# A minibinder for the phosphotransfer protein HptB

Our starting design is a 64-residue minibinder that lays its second and third helices against a helical face of the target, the histidine phosphotransfer protein HptB from Marinagarivorans. Every structure and binding effect here is computed rather than measured.

The target: MESVNLGVLAELKELLAEGFEVLVERFILDGQARIDKMQEALSAGSAEVLYAEAHGLKGSSRNVGANLLADYCGQLEAMGHAQNLAGAEPIFSAVVKEFSAVCQALQDFSVA

The starting design: SSEELRRELRRLIREVEANPGRNEAVYGIIWWAKDALDNPDATDEQLEDMIEIFEAIKRKMGLQ

The predicted pose of the binder on its target:
């Protein structure tokens, strides 16, 4: 299963031309910052912060065609909304792993 | 300044919203830029990157 939809990426590249690399870089930087904040939220037991950061990463993931990553983020978002973080750690681990795979796919597409 | 960057990004969003075409990617990028504007801690670099992305959209769409 691909971590990103290549058709979505091709559409973005056609739309943005040289701006596509700016979008990719911004996604990577934003996503890492949000993951760092999710880690802090889990450590502090802050459902509100987890909700907000997962919501943001879910949205930007969909924008780049990263549907699996968006799915994992949606699960954390729902847990944060419900103020129930039981079981969040394995889902957060999946987010971290899938984000790394998405970033690799975006960078591979950029140089192709 | 940060306030000037935010004002410029809002202007660009309004221009593109008025002529989004039928491109789903444009709507997603608008959402992302509005999310950045809603964040009082958004960095100048983040705002500048969004502005650059919107300028690219405008060039593709022939809006200036």
């Amino acid at each position: 299963m691909e971590s990103v939809n290549l058709g979505v990426l091709a559409e973005l590249k056609e739309l943005l031309a040289e701006g596509f690399e700016v979008l990719v870089e911004r996604f990577i930087l934003d996503g890492q910052a949000r993951i760092d904040k999710m880690q802090e939220a889990l450590s502090a037991g802050s459902a509100e912060v987890l909700y907000a950061e997962a919501h943001g990463l879910k949205g930007s993931s969909r924008n780049v065609g990263a549907n699996l990553l968006a799915d994992y983020c949606g699960q954390l978002e729902a847990m944060g909304h419900a103020q129930n973080l039981a079981g969040a750690e394995p889902i957060f681990s999946a987010v971290v792993k899938e984000f790394s795979a998405v970033c690799q796919a975006l960078q591979d597409f950029s140089v192709a | 300044s940060s306030e000037e960057l935010r004002r410029e990004l809002r202007r660009l969003i309004r221009e593109v919203e008025a002529n989004p075409g039928r491109n789903e990617a444009v709507y997603g990028i608008i959402w992302w830029a509005k999310d950045a504007l809603d964040n009082p801690d958004a960095t100048d670099e983040q705002l500048e990157d969004m502005i650059e992305i919107f300028e690219a959209i405008k060039r593709k769409m022939g809006l200036q």

On binder helix 2, Ala25, Val26 and Ile29 meet the target's Leu12, Leu15 and Leu16, respectively. Binder Trp31 covers target Gly56 and Gly59, and the backbone of binder Gly28 hydrogen-bonds to target Asn63. From helix 3, Ile53 sits among target Leu16, Val22 and Leu23, with salt bridges flanking this hydrophobic patch. Each variant mutates the best binder so far, which we call the template.

1. With glutamine 46 to methionine, glutamate 52 to lysine and alanine 56 to arginine, engagement with the target likely fades sharply. Arg56 gains a salt bridge to target Glu18 and a hydrogen bond to the target's Leu16 backbone. However, Lys52 leaves target Val22, and binder Trp32 loses its hydrogen bond to target Asp30. New polar contacts do not guarantee a net gain.

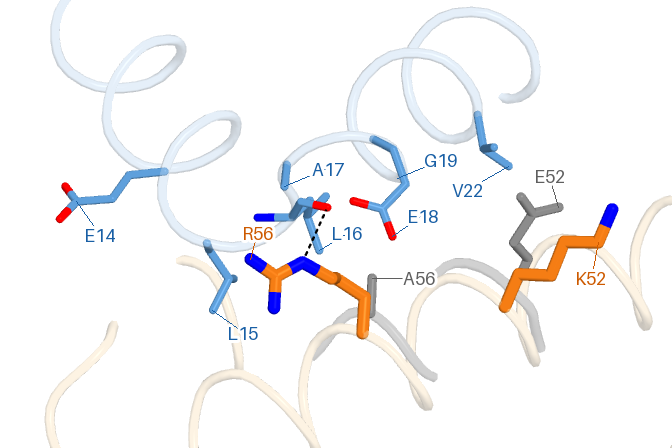
Alanine 56 to arginine and glutamate 52 to lysine near target Leu16, Glu18 and Val22, with old side chains gray, new ones orange and target residues blue. The close-ups each come from a single predicted structure, whose polar contacts are dashed; the discussion ignores those that don't recur across predictions.

2. Next come valine 26 to histidine, isoleucine 53 to valine and arginine 59 to histidine, predicted to give a much looser binder than the template. His59 drops the salt bridge to target Glu18. The other two keep their partners, but a polar ring and a shorter side chain may cover the target's leucines less well.

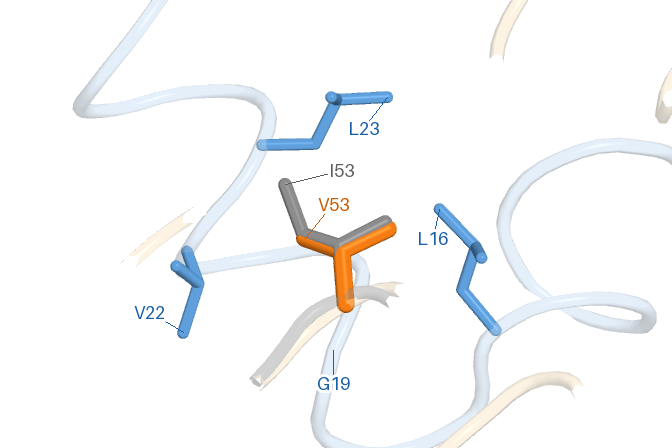
Isoleucine 53 to valine beside target Leu16, Val22 and Leu23.

3. Per the model, alanine 25 to methionine, glutamate 45 to tyrosine and alanine 56 to threonine probably lower affinity greatly. Met25 extends to target Val8 and Glu11, and Tyr45 removes a like charge near target Glu25. Yet helix 3 loses contacts with target Leu15, Leu16 and Val22, perhaps because branched Thr56 crowds it outward.

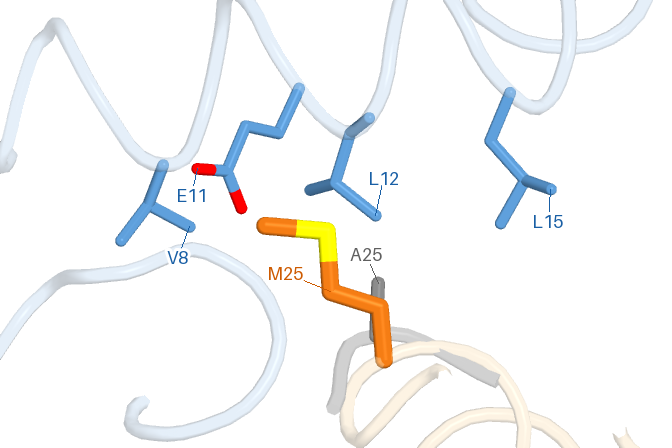
Alanine 25 to methionine beside target Val8, Glu11 and Leu12.

4. After alanine 25 to glutamate and lysine 60 to leucine, predicted binding deteriorates. Glu25 puts a negative charge beside target Glu11, a plausible source of repulsion. Leu60 trades contact with target Glu14 for target Leu16 and Ala17.

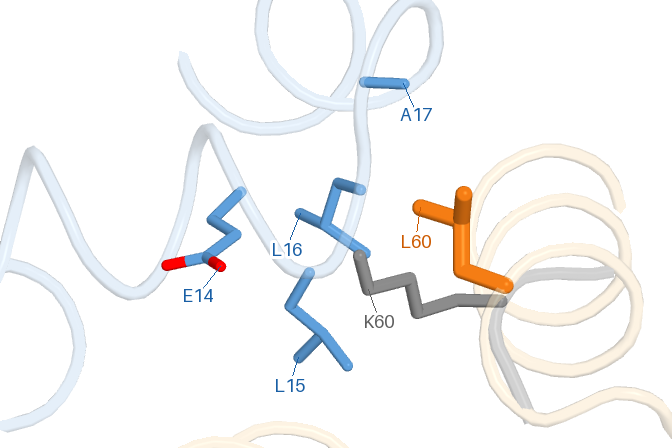
Lysine 60 to leucine beside target Glu14 through Ala17.

5. Upon mutating isoleucine 29 to serine, aspartate 49 to glutamate and isoleucine 53 to valine, the complex is expected to form far less readily. The binder cannot be placed reliably, so its contacts are unknown. Shrinking both isoleucines that cover target Leu16 may remove too much hydrophobic surface.

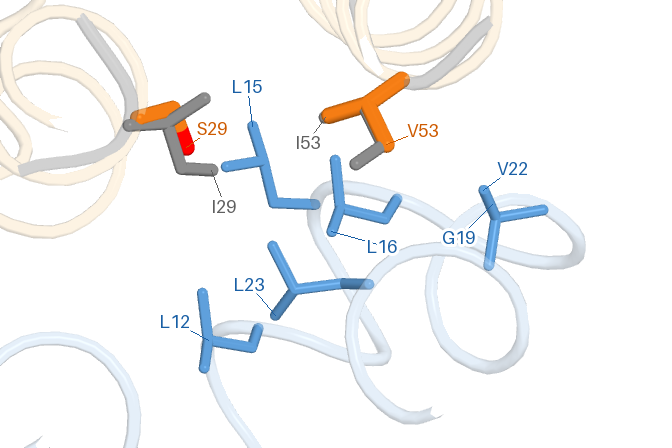
Isoleucine 53 to valine and isoleucine 29 to serine, overlaid on the template's pose near target Leu16 and Leu23.

6. With asparagine 23 to arginine, glutamate 45 to phenylalanine and lysine 60 to glycine, engagement likely remains steady, and we keep the template. Gly60 gives up the lysine's packing against target Glu14 and Leu15, and other contacts with the target's leucines thin out. Arg23, in a binder loop, settles against target Leu15 and may compensate.

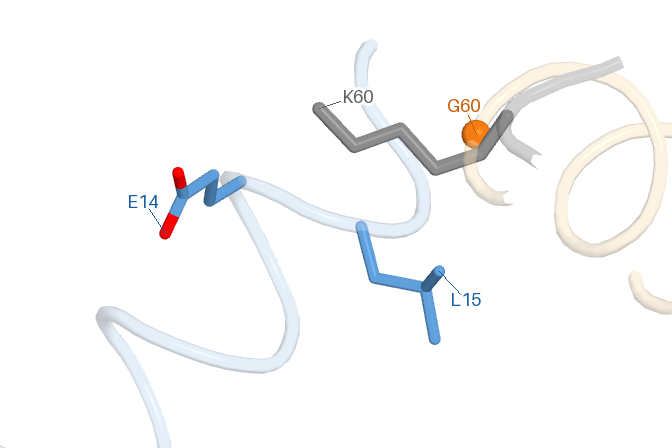
Lysine 60 to glycine beside target Glu14 and Leu15.

7. Now consider alanine 25 to leucine and aspartate 38 to alanine: the result is a tighter predicted binder, and it becomes the template. Leu25 keeps target Leu12 and reaches target Glu11 without bringing a like charge. Position 38 has no stable contact either way, so the leucine is the likelier contributor, though it is not tested alone.

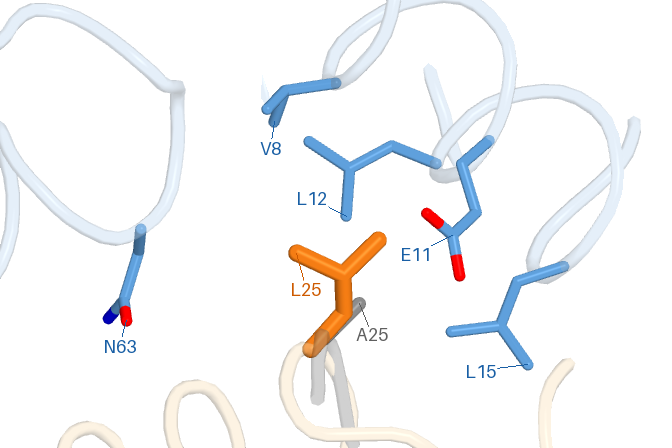
Alanine 25 to leucine beside target Glu11 and Leu12.

8. According to the model, valine 26 to leucine, isoleucine 57 to serine and arginine 59 to asparagine probably cut affinity severely. Leu26 still meets target Leu15, but small, polar Ser57 only grazes target Leu16, and Asn59 loses the salt bridge to target Glu18. Both losses could loosen helix 3.

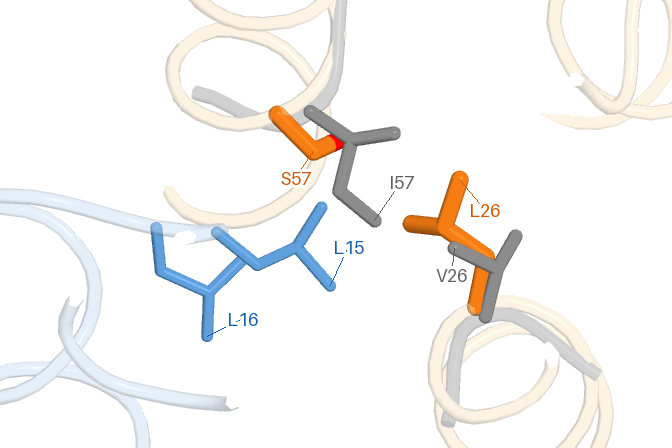
Isoleucine 57 to serine and valine 26 to leucine beside target Leu15 and Leu16.

9. After proline 20 to alanine, isoleucine 29 to leucine and aspartate 35 to glutamine, modelled binding improves, and all three carry forward. Leu29 keeps target Leu16 and Leu23, perhaps with a better-fitting shape, while Ala20 stays off the interface. Gln35 surrenders the salt bridge to target Arg34, and binder Gln46 gains a hydrogen bond to target Asp30. The contacts single out no cause.

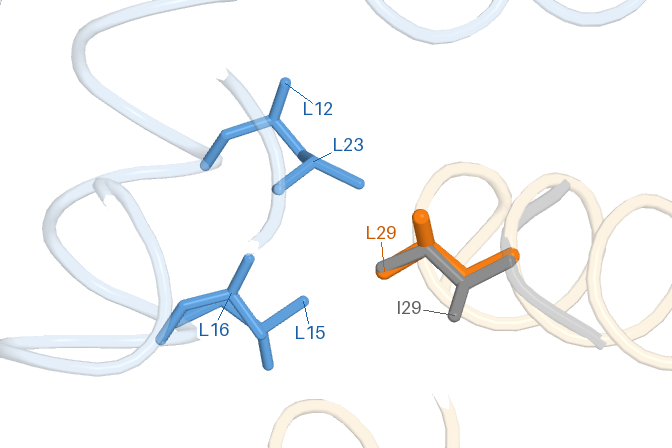
Isoleucine 29 to leucine among target Leu12, Leu15, Leu16 and Leu23.

10. Upon mutating glycine 28 to asparagine, tryptophan 32 to serine and glutamine 46 to valine, the complex is predicted to form much less readily. Asn28 loses the backbone hydrogen bond to target Asn63. Ser32 bonds to that residue instead, but abandons the tryptophan's packing against target Leu23, Arg26, Phe27 and Ser60. Val46 cannot keep the hydrogen bond to target Asp30.

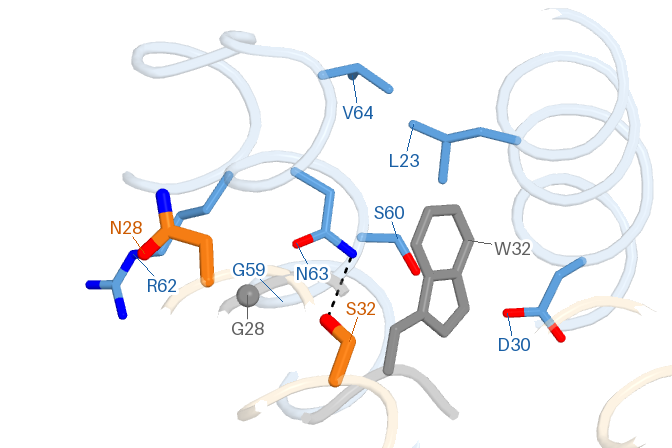
Tryptophan 32 to serine and glycine 28 to asparagine near target Leu23, Ser60 and Asn63.

11. With valine 26 to glutamate, leucine 29 to methionine and glutamate 45 to glutamine, engagement likely weakens. Glu26 sets a charge against target Leu15, and Met29 shifts from target Leu16 toward target Asn63, so the hydrophobic patch seems less well matched. Position 45 remains marginal.

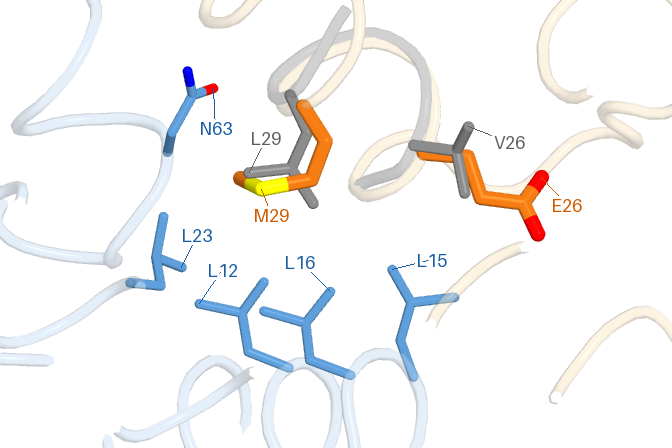
Leucine 29 to methionine and valine 26 to glutamate near target Leu15, Leu16 and Asn63.

12. Here we evaluate tryptophan 32 to methionine, glutamine 46 to alanine and methionine 50 to tyrosine; the binder is computed to be tighter and becomes the template. Met32 covers less than tryptophan, resting on target Ser60 and Asn63, and Ala46 gives up the hydrogen bond to target Asp30. Tyr50, however, lies against target Arg26, which methionine only brushes. Aromatic rings pair well with arginine, which may outweigh those losses.

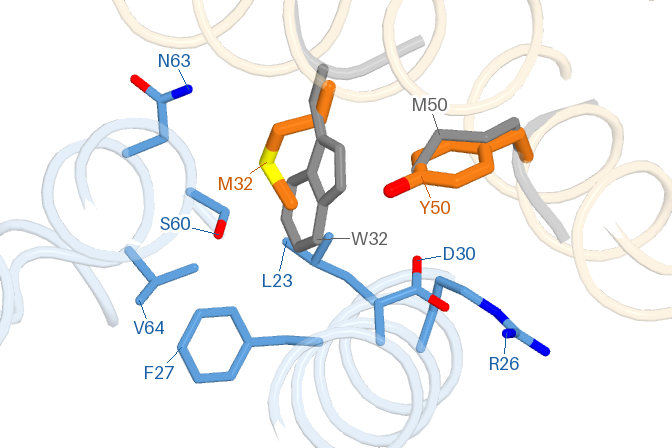
Tryptophan 32 to methionine and methionine 50 to tyrosine near target Arg26, Ser60 and Asn63.

13. Per the model, leucine 29 to isoleucine, aspartate 49 to arginine and isoleucine 53 to alanine probably lower affinity steeply. Ile29 exchanges target Leu23 for Leu12, and Arg49 moves its salt bridge from target Arg26 to Glu25. Ala53 no longer reaches target Leu16 or Leu23, plausibly hollowing out the interface.

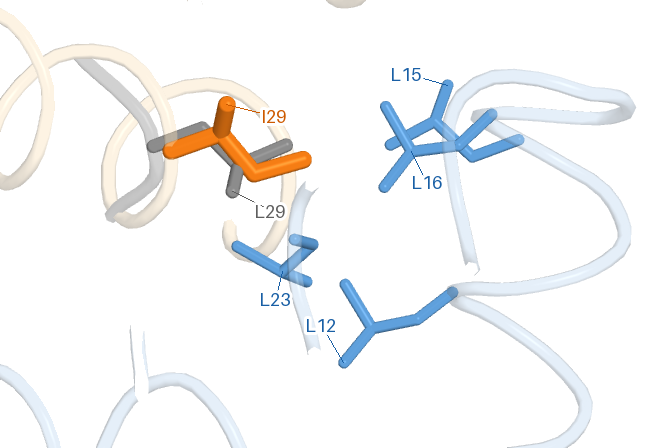
Leucine 29 to isoleucine among target Leu12, Leu16 and Leu23.

14. After glycine 28 to threonine, tryptophan 31 to glutamine and lysine 60 to arginine, predicted binding deteriorates greatly. Thr28 loses the backbone bond to target Asn63, and Gln31 uncovers target Gly56 and Gly59, whose lack of side chains suits a flat ring. Arg60 retains the lysine's contacts, so suspicion falls on helix 2.

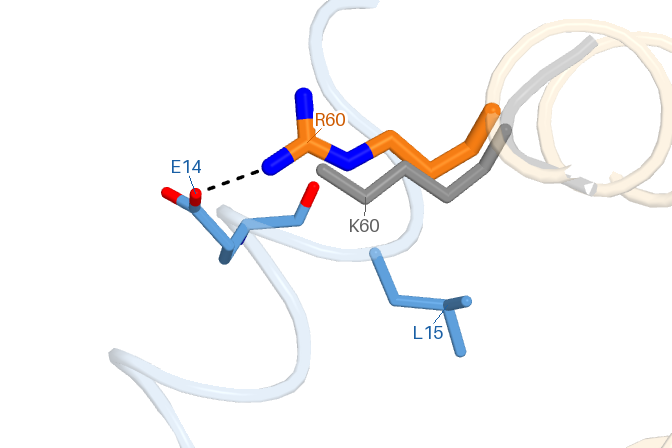
Lysine 60 to arginine beside target Glu14 and Leu15.

15. Upon mutating arginine 14 to aspartate, lysine 60 to arginine and glutamine 64 to isoleucine, the complex is expected to form about as readily, and the template stays. Arg60 preserves the salt bridge to target Glu14, while binder positions 14 and 64 make no lasting contact. Arginine at 60 thus appears tolerable.

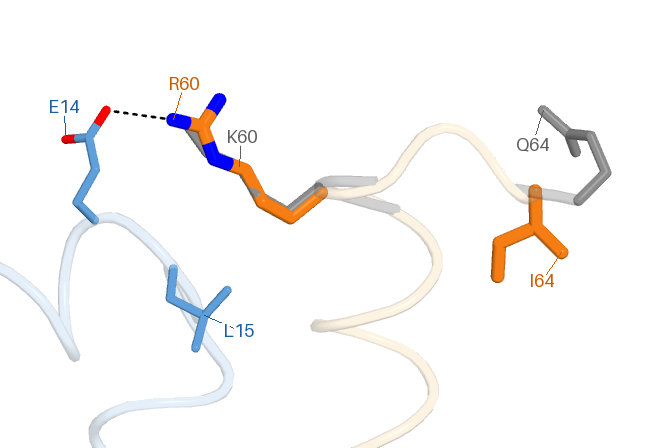
Lysine 60 to arginine and glutamine 64 to isoleucine, with target Glu14 and Leu15.

16. With leucine 25 to phenylalanine, methionine 32 to arginine and lysine 60 to alanine, engagement likely falls sharply. Phe25 adds target Val8, but Arg32 leaves target Ser60 and Ala60 loses the salt bridge to target Glu14. Arg32 hydrogen-bonds to target Asn63 while binder Gly28 ceases to, suggesting that the bulkier residues displace helix 2.

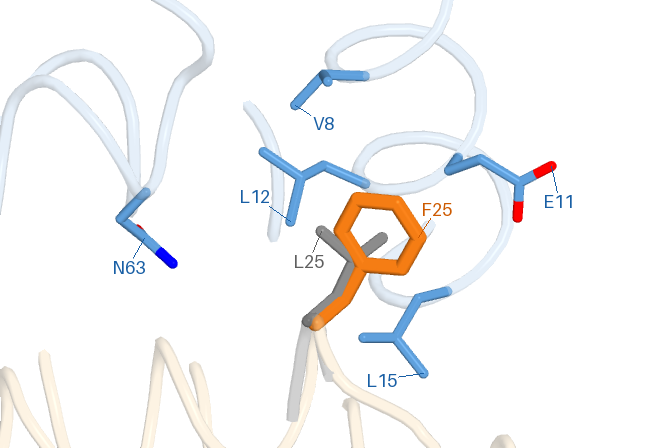
Leucine 25 to phenylalanine beside target Val8, Glu11 and Leu12.

17. We turn to serine 2 to lysine, arginine 14 to aspartate and asparagine 39 to aspartate, predicted to bind about as tightly as the template, which we retain. None of these positions holds on to the target before or after, consistent with that result.

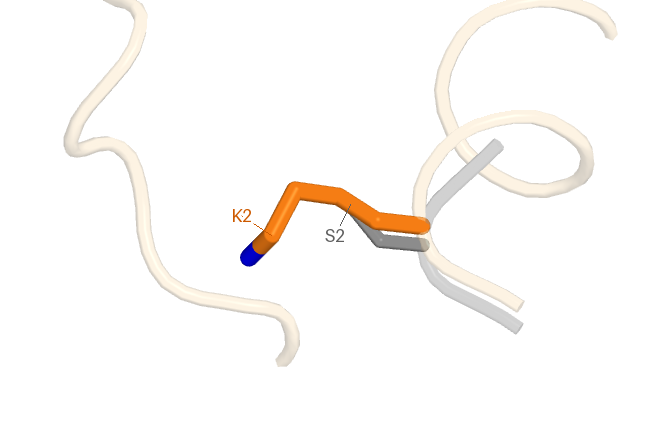
Serine 2 to lysine, with no target residue near enough to draw.

18. In the model, isoleucine 53 to glutamate and lysine 60 to arginine probably reduce affinity greatly. Glu53 puts a charge against target Leu23 and loses target Leu16 and Val22, while Arg60 lets go of target Glu14. Since variant 15 tolerates Arg60, the glutamate is the likely cause.

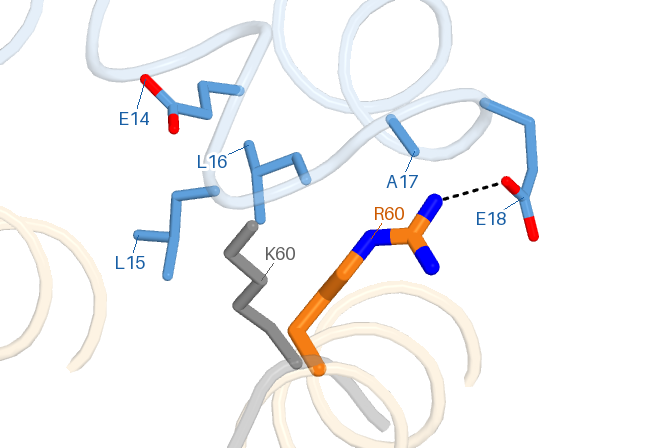
Lysine 60 to arginine near target Glu14, Leu15 and Ala17.

19. After glycine 28 to alanine, glutamine 35 to glutamate and lysine 60 to leucine, computed binding declines. Ala28 keeps the backbone bond to target Asn63, and Glu35 gains a salt bridge to target Arg34 as Leu60 loses one to target Glu14. These contacts do not clearly explain the decline.

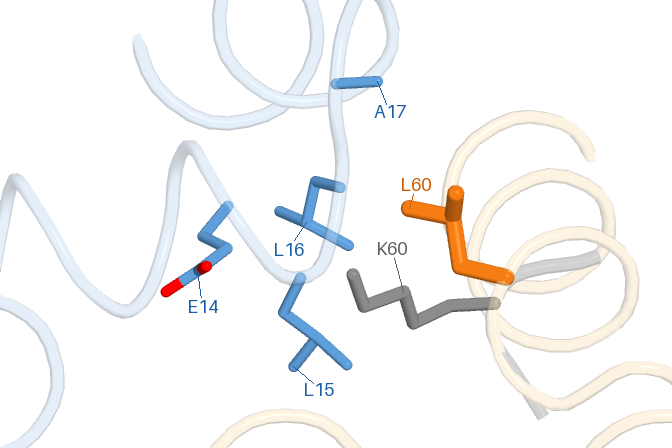
Lysine 60 to leucine near target Glu14, Leu15 and Leu16.

The best design overall is variant 12, which includes the mutations of variants 7 and 9. Its interface is modelled with confidence, and it is predicted to bind far better than the start.

Its sequence: SSEELRRELRRLIREVEANAGRNELVYGLIWMAKQALANPDATDEALEDYIEIFEAIKRKMGLQ

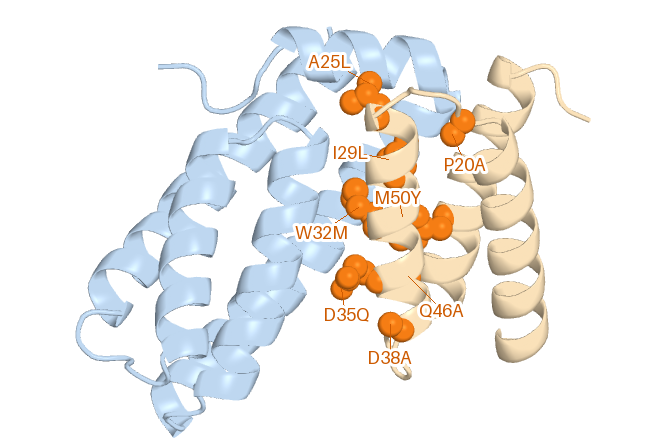
The final complex, with the target pale blue, the binder pale orange and side chains that differ from the start as orange spheres.

So what does HptB want? Because mutations come in groups, our reading of each position is an inference. The predictions favor aliphatic cover for the target's Leu12, Leu15, Leu16, Val22 and Leu23, supplied by binder Leu25, Val26, Leu29, Ile57, a small Ala56 and especially Ile53. They also favor binder Gly28 beside target Asn63, tryptophan at 31 over the target's glycines, and methionine at 32 combined with alanine at 46 and tyrosine at 50.

At the rim, the favored design pairs binder Asp49, Arg59 and Lys60 with target Arg26, Glu18 and Glu14, although position 60 accepts some change. The predictions argue against shrinking or charging the hydrophobic core, putting an acid beside target Glu11, enlarging binder positions 28 or 56, and trading core packing for another salt bridge.